# Side-chain replacements in a minibinder for a UBP-type domain

The target is a bacterial UBP-type domain-containing protein.

Target sequence: MSQSLCEHLLDVDNVVTSKTHVCEECVKTNGEWVHLRVCQTCGATLCCDDSPSQHMTKHFHATGHPVIASAEPGERWLWCNKDEIMAQY

Starting binder sequence: GPPLPVVQFRVSDNPKEGLSERQLKELARRFNARLIRPDDKSYLLDLASERRLEELARYVERRYGMVMTSRTFRAKSGRELVIITMVRKVQ

Co-folded model of the target and the binder:
Amino acid sequence: MSQSLCEHLLDVDNVVTSKTHVCEECVKTNGEWVHLRVCQTCGATLCCDDSPSQHMTKHFHATGHPVIASAEPGERWLWCNKDEIMAQY
Amino acid sequence: GPPLPVVQFRVSDNPKEGLSERQLKELARRFNARLIRPDDKSYLLDLASERRLEELARYVERRYGMVMTSRTFRAKSGRELVIITMVRKVQ
Repeated sequence: MSQSLCEHLLDVDNVVTSKTHVCEECVKTNGEWVHLRVCQTCGATLCCDDSPSQHMTKHFHATGHPVIASAEPGERWLWCNKDEIMAQY
Repeated sequence: GPPLPVVQFRVSDNPKEGLSERQLKELARRFNARLIRPDDKSYLLDLASERRLEELARYVERRYGMVMTSRTFRAKSGRELVIITMVRKVQ
């Protein structure tokens, strides 16, 4: 009996990288972040859950966009917020 | 070369569901792994080598009764995706 892979992860064609290299919401309020993630649906660069504002998680709740990638150097992983599973690439 | 292995663990104080944050931090120190949080309920351990992954897998099975599940899939682009998680051993 095989387990199905998350369909959202399989739908990522080319991994979208950050264009801004900042948390696009934190900069509006001079907020700080720890690490950055990139939404694989719309390309937004937003801060991680270790950051005070947790903008990427707020983005997920607002949009339903399921998959993010790390925007940190040397990290090659995707995370699906809907299915709560990672894949490395 | 292939990407270095990243393993997903679920964070829980219920030992049937996962490992505690303290236990995961101890694993990261023991295996010299970077500890990454993709959300508030999970940790990823970013390991330095496949050898470290094998050592980790043996250790968590013996100490916590968890087994490593590794699956490889191909995305529409042809990109290889690797999923490595630790799950509770069914008795």

All structures and binding effects described here come from computation rather than measurement.

## 1. Lys41 to Met and Ser77 to Asn

The bottom line on replacing binder Lys41 with Met and Ser77 with Asn is that predicted binding is unaffected. Met41 gives up a salt bridge to target Glu84, which suggests that this loop contact is dispensable. Asn77, like the serine, rests on target Asp13 and hydrogen-bonds to its backbone. The starting design remains the current lead.

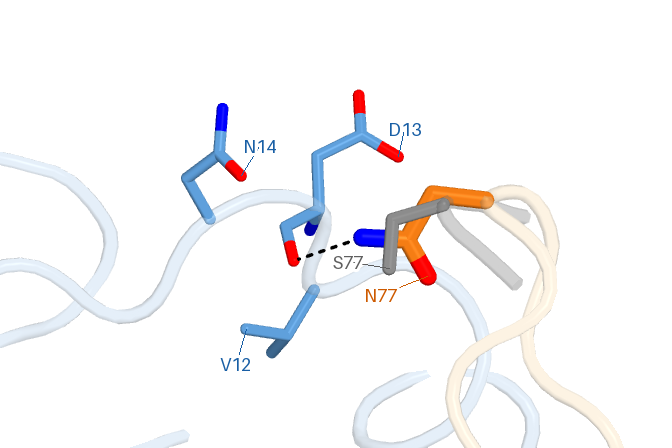
Binder Ser77 to Asn, with the old side chain gray, the new one orange, and target Val12, Asp13 and Asn14 blue. Dashes in these pictures mark polar contacts in a single prediction; the description keeps to bonds found in a majority of the models.

## 2. Arg37 to Trp and Leu81 to Ile

Owing to Arg37 to Trp and Leu81 to Ile in the binder, the complex is predicted to weaken. In the current lead, binder Arg37 forms a salt bridge with target Asp50, and Leu81 lies against target Leu9. Losing the charge pair is a plausible cause, but the mutant cannot be placed reliably and neither replacement is tested alone. Both are dropped.

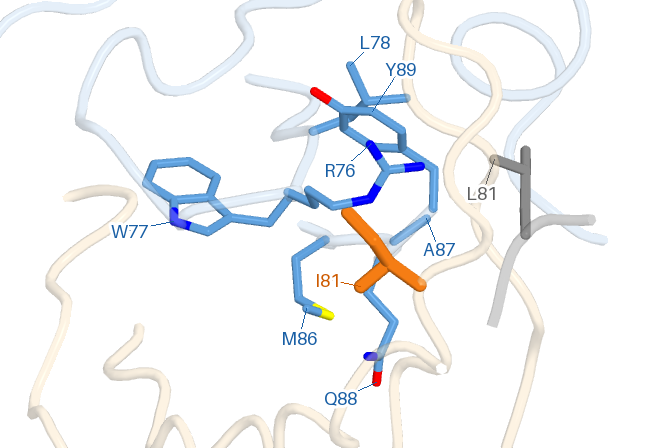
Binder Leu81 to Ile, superimposed on the earlier pose, near target Ala87, Gln88 and Tyr89.

## 3. Arg10 to Gly

If binder Arg10 is changed to Gly, binding is expected to be comparable. Glycine removes a salt bridge between the binder's first strand and target Glu84. That pairing appears to add little, as is common when water competes for the charges. The current lead stands.

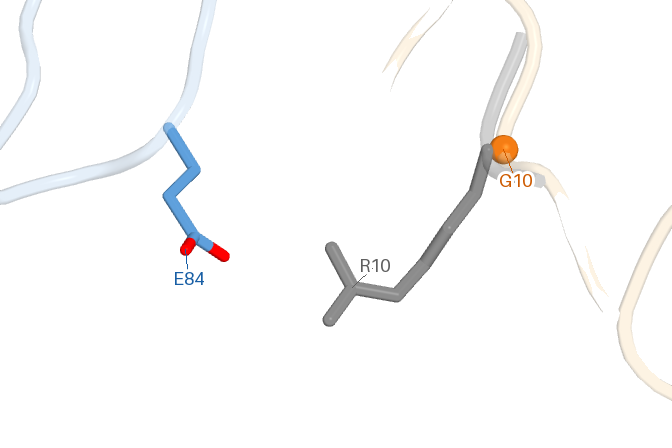
Binder Arg10 to Gly beside target Glu84.

## 4. Leu4 to Val

Relative to the current lead, the Leu4 to Val mutant is predicted to bind about the same. Leu4, in the binder's opening loop, makes a backbone hydrogen bond to target Gln88, whereas valine only grazes target Gly74 and Gln88. This end of the binder seems tolerant, and leucine stays.

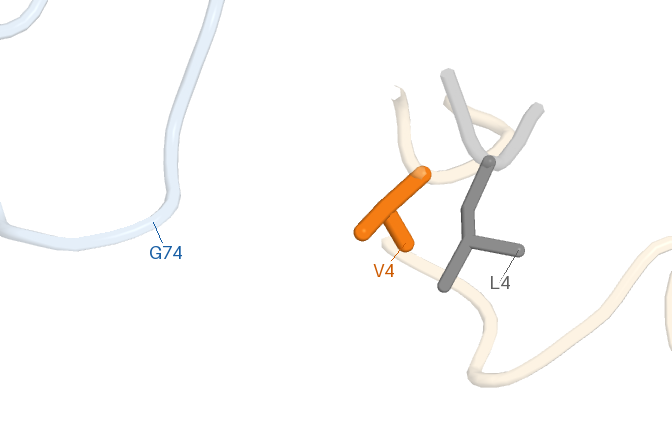
Binder Leu4 to Val near target Gly74.

## 5. Gln8 to Tyr and Glu80 to Ile

The mutant carrying Gln8 to Tyr and Glu80 to Ile is modelled as a compromised binder, with no dependable placement on the target. Binder Gln8 normally lies on target Trp79 and hydrogen-bonds to the backbone of target Glu84 and Met86, while binder Glu80 hardly reaches the target. Losing the glutamine is thus the likelier cause, though the effects are not separated. Neither replacement is kept.

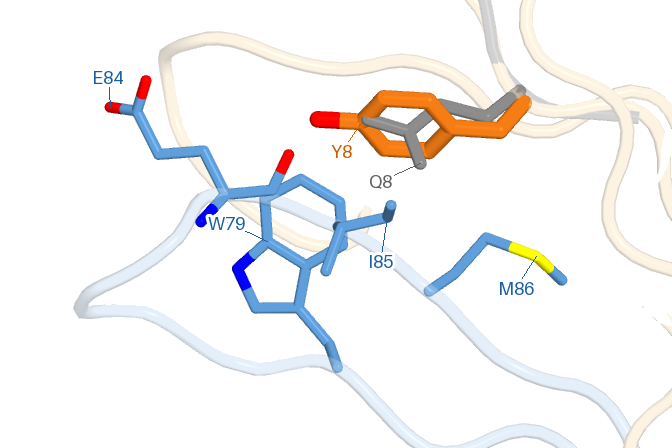
Binder Gln8 to Tyr, superimposed on the earlier pose, with target Trp79, Glu84, Ile85 and Met86.

## 6. Asp39 to Ala

For binder Asp39 to Ala, the prediction is improved binding. The loop aspartate touches target Trp79 but holds its negative charge close to target Glu84. Alanine preserves the ring contact and presumably relieves the repulsion. The gain comes even though binder Lys41 loses its salt bridge to that glutamate. This mutant becomes the current lead.

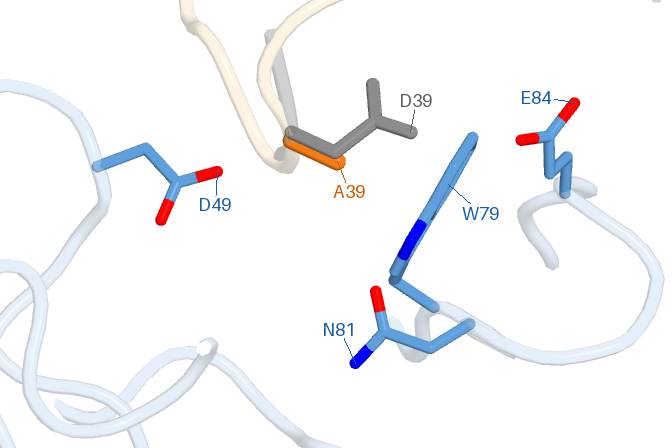
Binder Asp39 to Ala among target Asp49, Trp79, Asn81 and Glu84.

## 7. Ser77 to Arg and Arg79 to Val

The net result of Ser77 to Arg and Arg79 to Val in the binder is unchanged predicted binding. Arg77 still touches target Asp13 but lacks the serine's hydrogen bond. Val79 gives up close contact with target Val15 and Tyr89, while removing a positive charge near target Arg76. Losses and relief may cancel, or all may be small. The pair is not adopted.

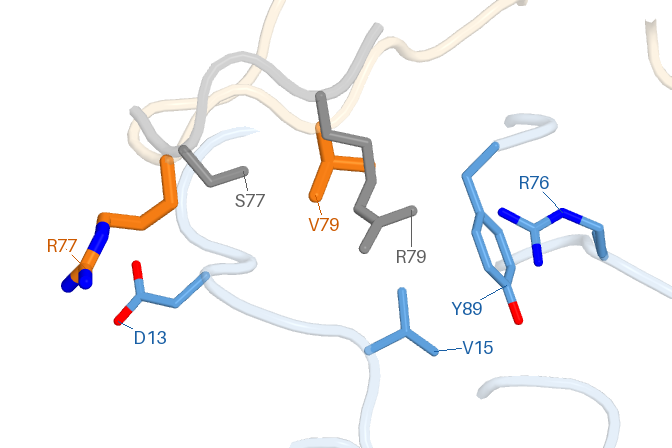
Binder Ser77 to Arg and Arg79 to Val with target Asp13, Val15, Arg76 and Tyr89.

## 8. Gln8 to Asp

Owing to the replacement of binder Gln8 with Asp, the modelled complex weakens. Aspartate still touches target Met86, but loses target Trp79 and the hydrogen bonds to the backbone of target Glu84 and Met86. The likely explanation is that it is shorter and, unlike an amide, its carboxylate cannot donate hydrogen bonds. Glutamine is retained.

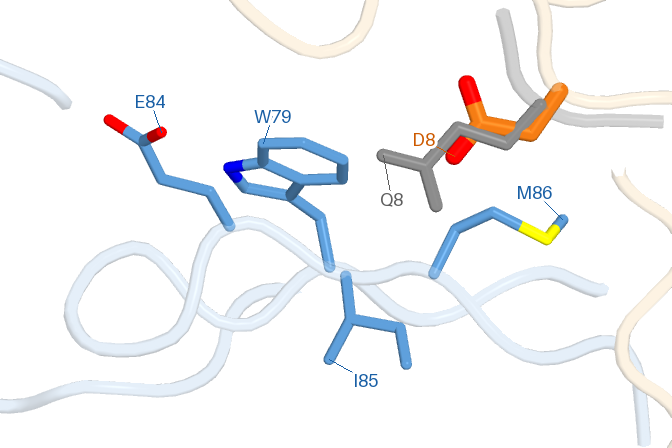
Binder Gln8 to Asp with target Trp79, Glu84, Ile85 and Met86.

## 9. Ile84 to Tyr

If binder Ile84 becomes Tyr, binding is expected to be poorer. The isoleucine, on the fifth strand, only skims target Met86 and Gln88, whereas tyrosine settles against that glutamine. The contacts do not explain the decline, and the replacement is set aside.

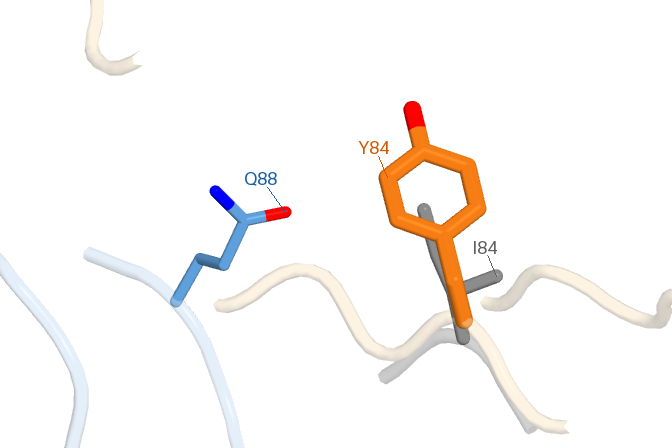
Binder Ile84 to Tyr beside target Gln88.

## 10. Pro38 to Tyr and Glu80 to Phe

Relative to the current lead, the mutant with Pro38 to Tyr and Glu80 to Phe is predicted to bind far worse, and its position on the target is uncertain. Binder Pro38 ordinarily nestles against target Trp77 and Trp79, while binder Glu80 is peripheral. Proline suits aromatic faces and stiffens loops, so its loss is the stronger suspect, although it is not tested alone. Both replacements are discarded.

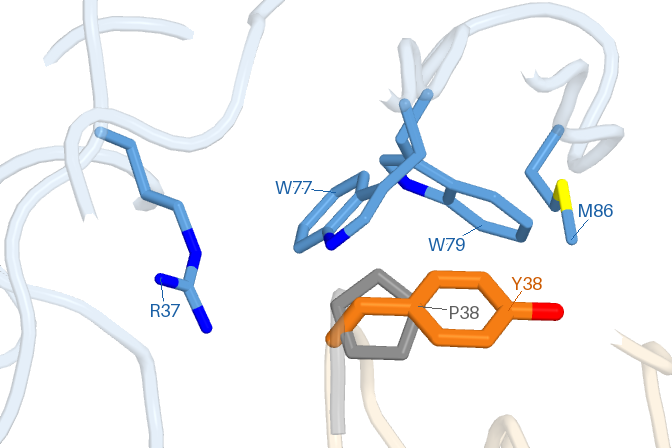
Binder Pro38 to Tyr with target Arg37, Trp77, Trp79 and Met86.

## 11. Val82 to Met

The Val82 to Met mutant behaves in the model as a binder equivalent to the current lead. Either residue touches target Gln88 and shares a backbone-to-backbone hydrogen bond with it. Such a bond needs no particular side chain, which probably explains the tolerance. Valine stays.

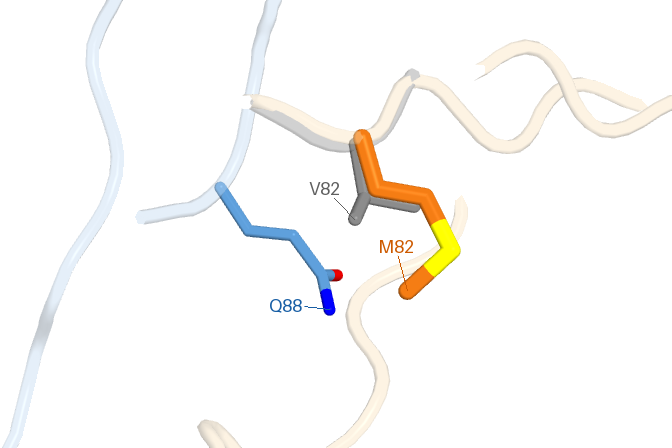
Binder Val82 to Met beside target Gln88.

## 12. Ser42 to Tyr

For binder Ser42 to Tyr, the computed verdict is a large improvement in binding. Serine, on the third strand, contacts only target Trp79. Tyrosine keeps that contact and also reaches target Glu84, lying against it and forming a hydrogen bond. A ring tipped with a hydroxyl appears well matched to a tryptophan next to a carboxylate. This mutant takes over as the current lead.

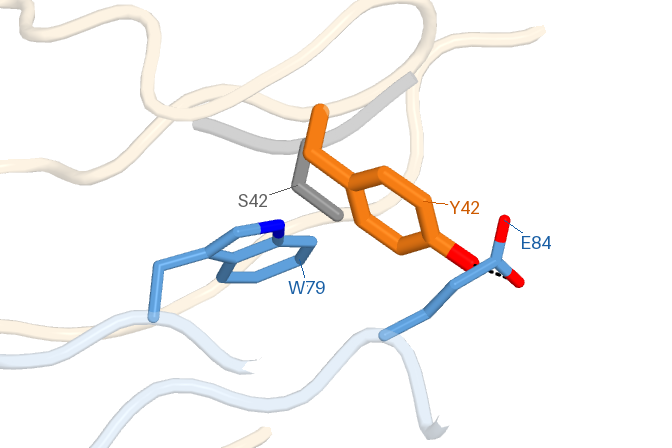
Binder Ser42 to Tyr with target Trp79 and Glu84.

## 13. Gln8 to Glu

The bottom line on binder Gln8 to Glu is much poorer predicted binding. Glutamate keeps a hydrogen bond to the backbone of target Met86, but loses the one to target Glu84 and the contact with target Trp79. Since glutamate matches glutamine in length, the fault probably lies in the missing donor and the added negative charge, features shared with aspartate. The current lead keeps Gln8.

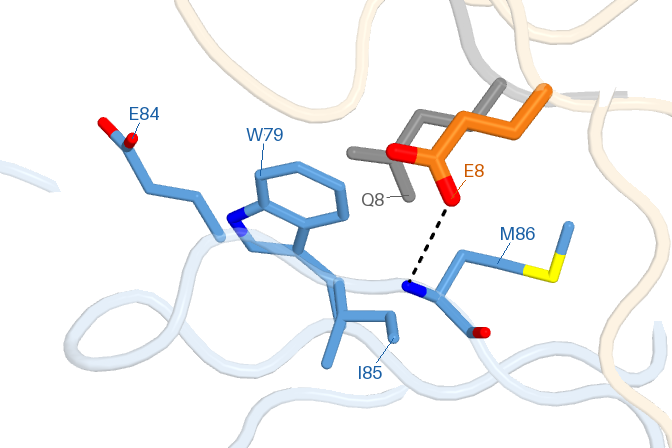
Binder Gln8 to Glu with target Trp79, Glu84, Ile85 and Met86.

## 14. Val6 to Leu

Owing to Val6 to Leu in the binder's first strand, the complex is predicted to strengthen. Both residues touch target Gln88 and make a backbone hydrogen bond to it, but leucine trades contact with target Met86 for target Trp77. Its extra reach plausibly covers more of the aromatic surface. Leu6 joins the current lead.

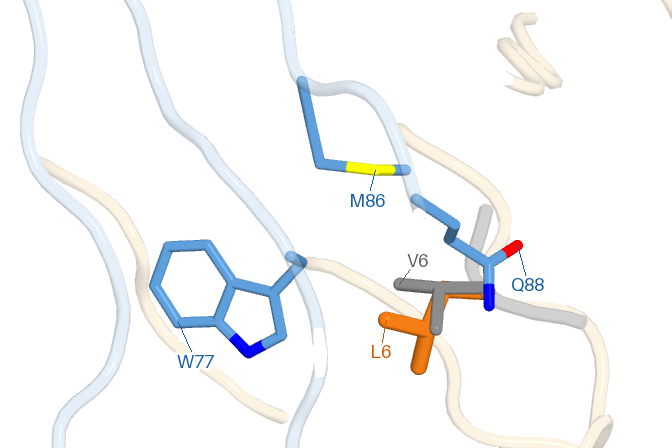
Binder Val6 to Leu with target Trp77, Met86 and Gln88.

## 15. Leu81 to Trp

If binder Leu81 is replaced with Trp, predicted binding is comparable. Leucine sits against target Leu9 and Tyr89, whereas tryptophan merely brushes target Gln88 and Tyr89, and binder Ala75 and Arg79 lose contacts too. The contacts leave it unclear why this costs so little. Leucine is kept.

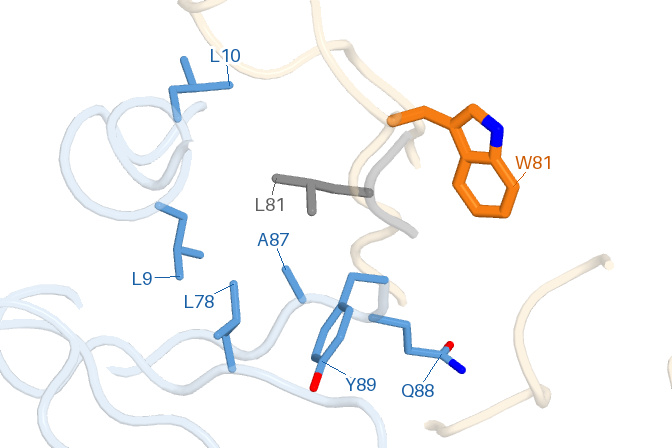
Binder Leu81 to Trp among target Leu9, Leu10, Gln88 and Tyr89.

## 16. Asp40 to Lys and Phe73 to Val

Relative to the current lead, the mutant with Asp40 to Lys and Phe73 to Val is expected to bind better. Binder Lys40 keeps the loop's backbone hydrogen bond to target Asp49 and removes a negative charge beside it, without forming a salt bridge. Binder Val73 holds on to target Leu5 but no longer reaches target Leu10. Relief of repulsion is a reasonable explanation, but neither replacement can be credited alone. Both enter the current lead.

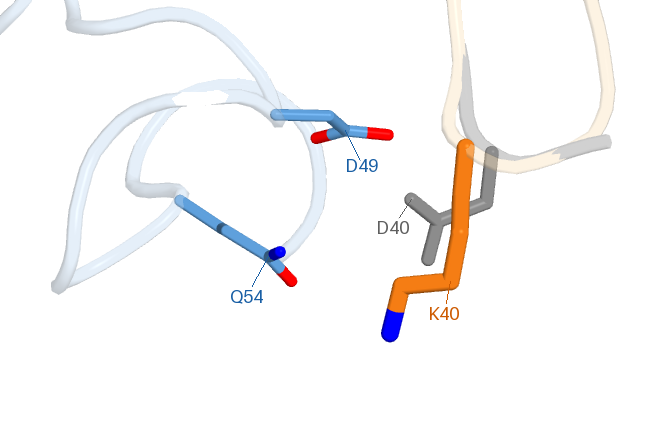
Binder Asp40 to Lys near target Asp49 and Gln54.

## 17. Lys40 to Arg

The Lys40 to Arg mutant is modelled as binding on a par with the current lead. Both residues are positive and engage target Asp49 through their own backbone, so the shape of the charged group seems to matter little. Lysine remains.

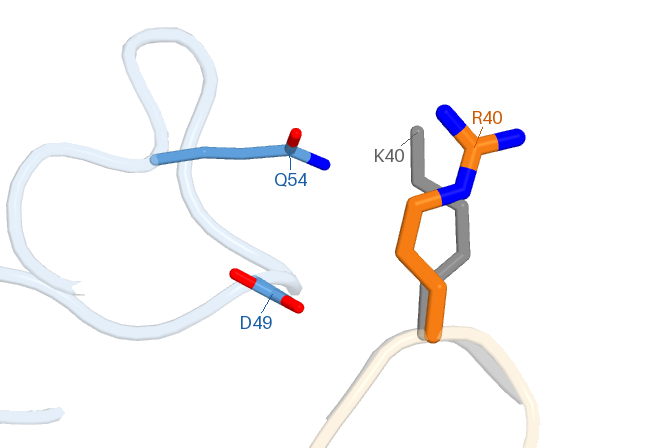
Binder Lys40 to Arg near target Asp49 and Gln54.

## 18. Val82 to Leu

For binder Val82 to Leu, the prediction is unchanged binding. Leucine adds some contact with target Gln88 and preserves the hydrogen bond between the two backbones. As with methionine, the main chain appears to do the work, and valine is retained.

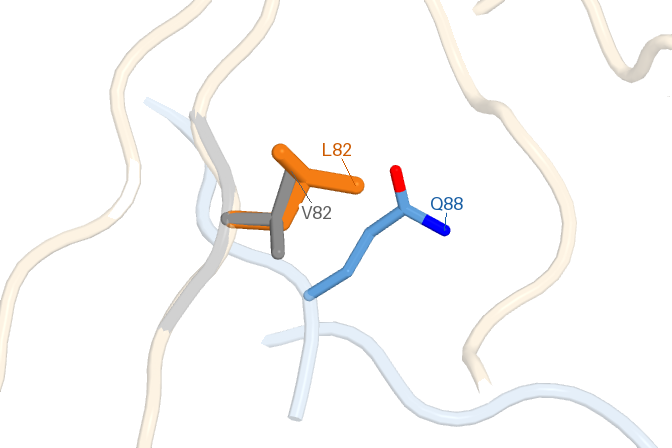
Binder Val82 to Leu beside target Gln88.

## 19. Tyr42 to Leu

The net result of binder Tyr42 to Leu is far poorer predicted binding. Leucine still touches target Trp79 but loses both the contact and the hydrogen bond with target Glu84. The disturbance spreads: binder Gln8 lets go of those same two residues, and binder Lys40 loses its bond to target Asp49. Taken with the serine result, this suggests that touching the tryptophan is not enough without tyrosine's reach and hydroxyl. Tyr42 stays.

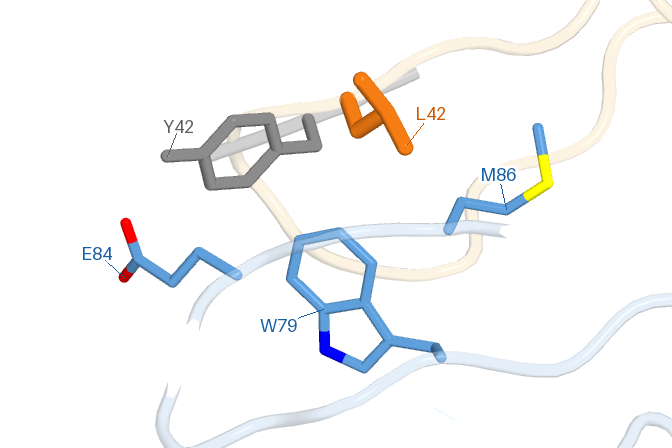
Binder Tyr42 to Leu with target Trp79, Glu84 and Met86.

## The resulting design

The best design overall is mutant 16, which is predicted to bind far better than the start and has a confidently modelled interface. It carries Val6 to Leu, Asp39 to Ala, Asp40 to Lys, Ser42 to Tyr and Phe73 to Val.

Final binder sequence: GPPLPLVQFRVSDNPKEGLSERQLKELARRFNARLIRPAKKYYLLDLASERRLEELARYVERRYGMVMTSRTVRAKSGRELVIITMVRKVQ

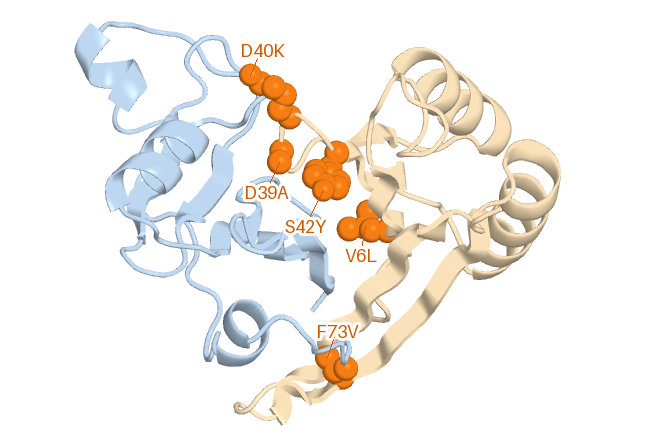
The final complex, with the target pale blue, the binder pale orange, and side chains that differ from the start as orange spheres.

## What this target wants from a binder

The predictions favor a binder that covers target Trp77 and Trp79 and supplies hydrogen bonds around target Glu84 and Met86. The clearest preferences are tyrosine at binder position 42 and glutamine at 8, each combining surface contact with a well-placed donor. Leucine is favored over valine at binder position 6, and binder Ile36, Pro38 and Leu44 complete the nonpolar cover, though none of these three is tested alone.

The binder loop from 37 to 40 faces acidic target residues Asp49, Asp50 and Glu84. Here the predictions favor small, neutral alanine over aspartate at 39. Paired replacements also point, less firmly, to arginine at 37, proline at 38 and a basic residue in place of aspartate at 40.

Binder position 82 contributes a backbone hydrogen bond and accepts valine, methionine or leucine. Binder positions 4, 10, 41, 77 and 79 tolerate the replacements tried, and the salt bridges to target Glu84 appear individually expendable.

In the binder, the predictions argue against acidic side chains at 8 and 39, serine or leucine at 42, tyrosine at 84 and, more tentatively, large aromatic rings at 8, 37 and 38. They reward added size where it meets matching chemistry, on the two target tryptophans and the glutamate beside them.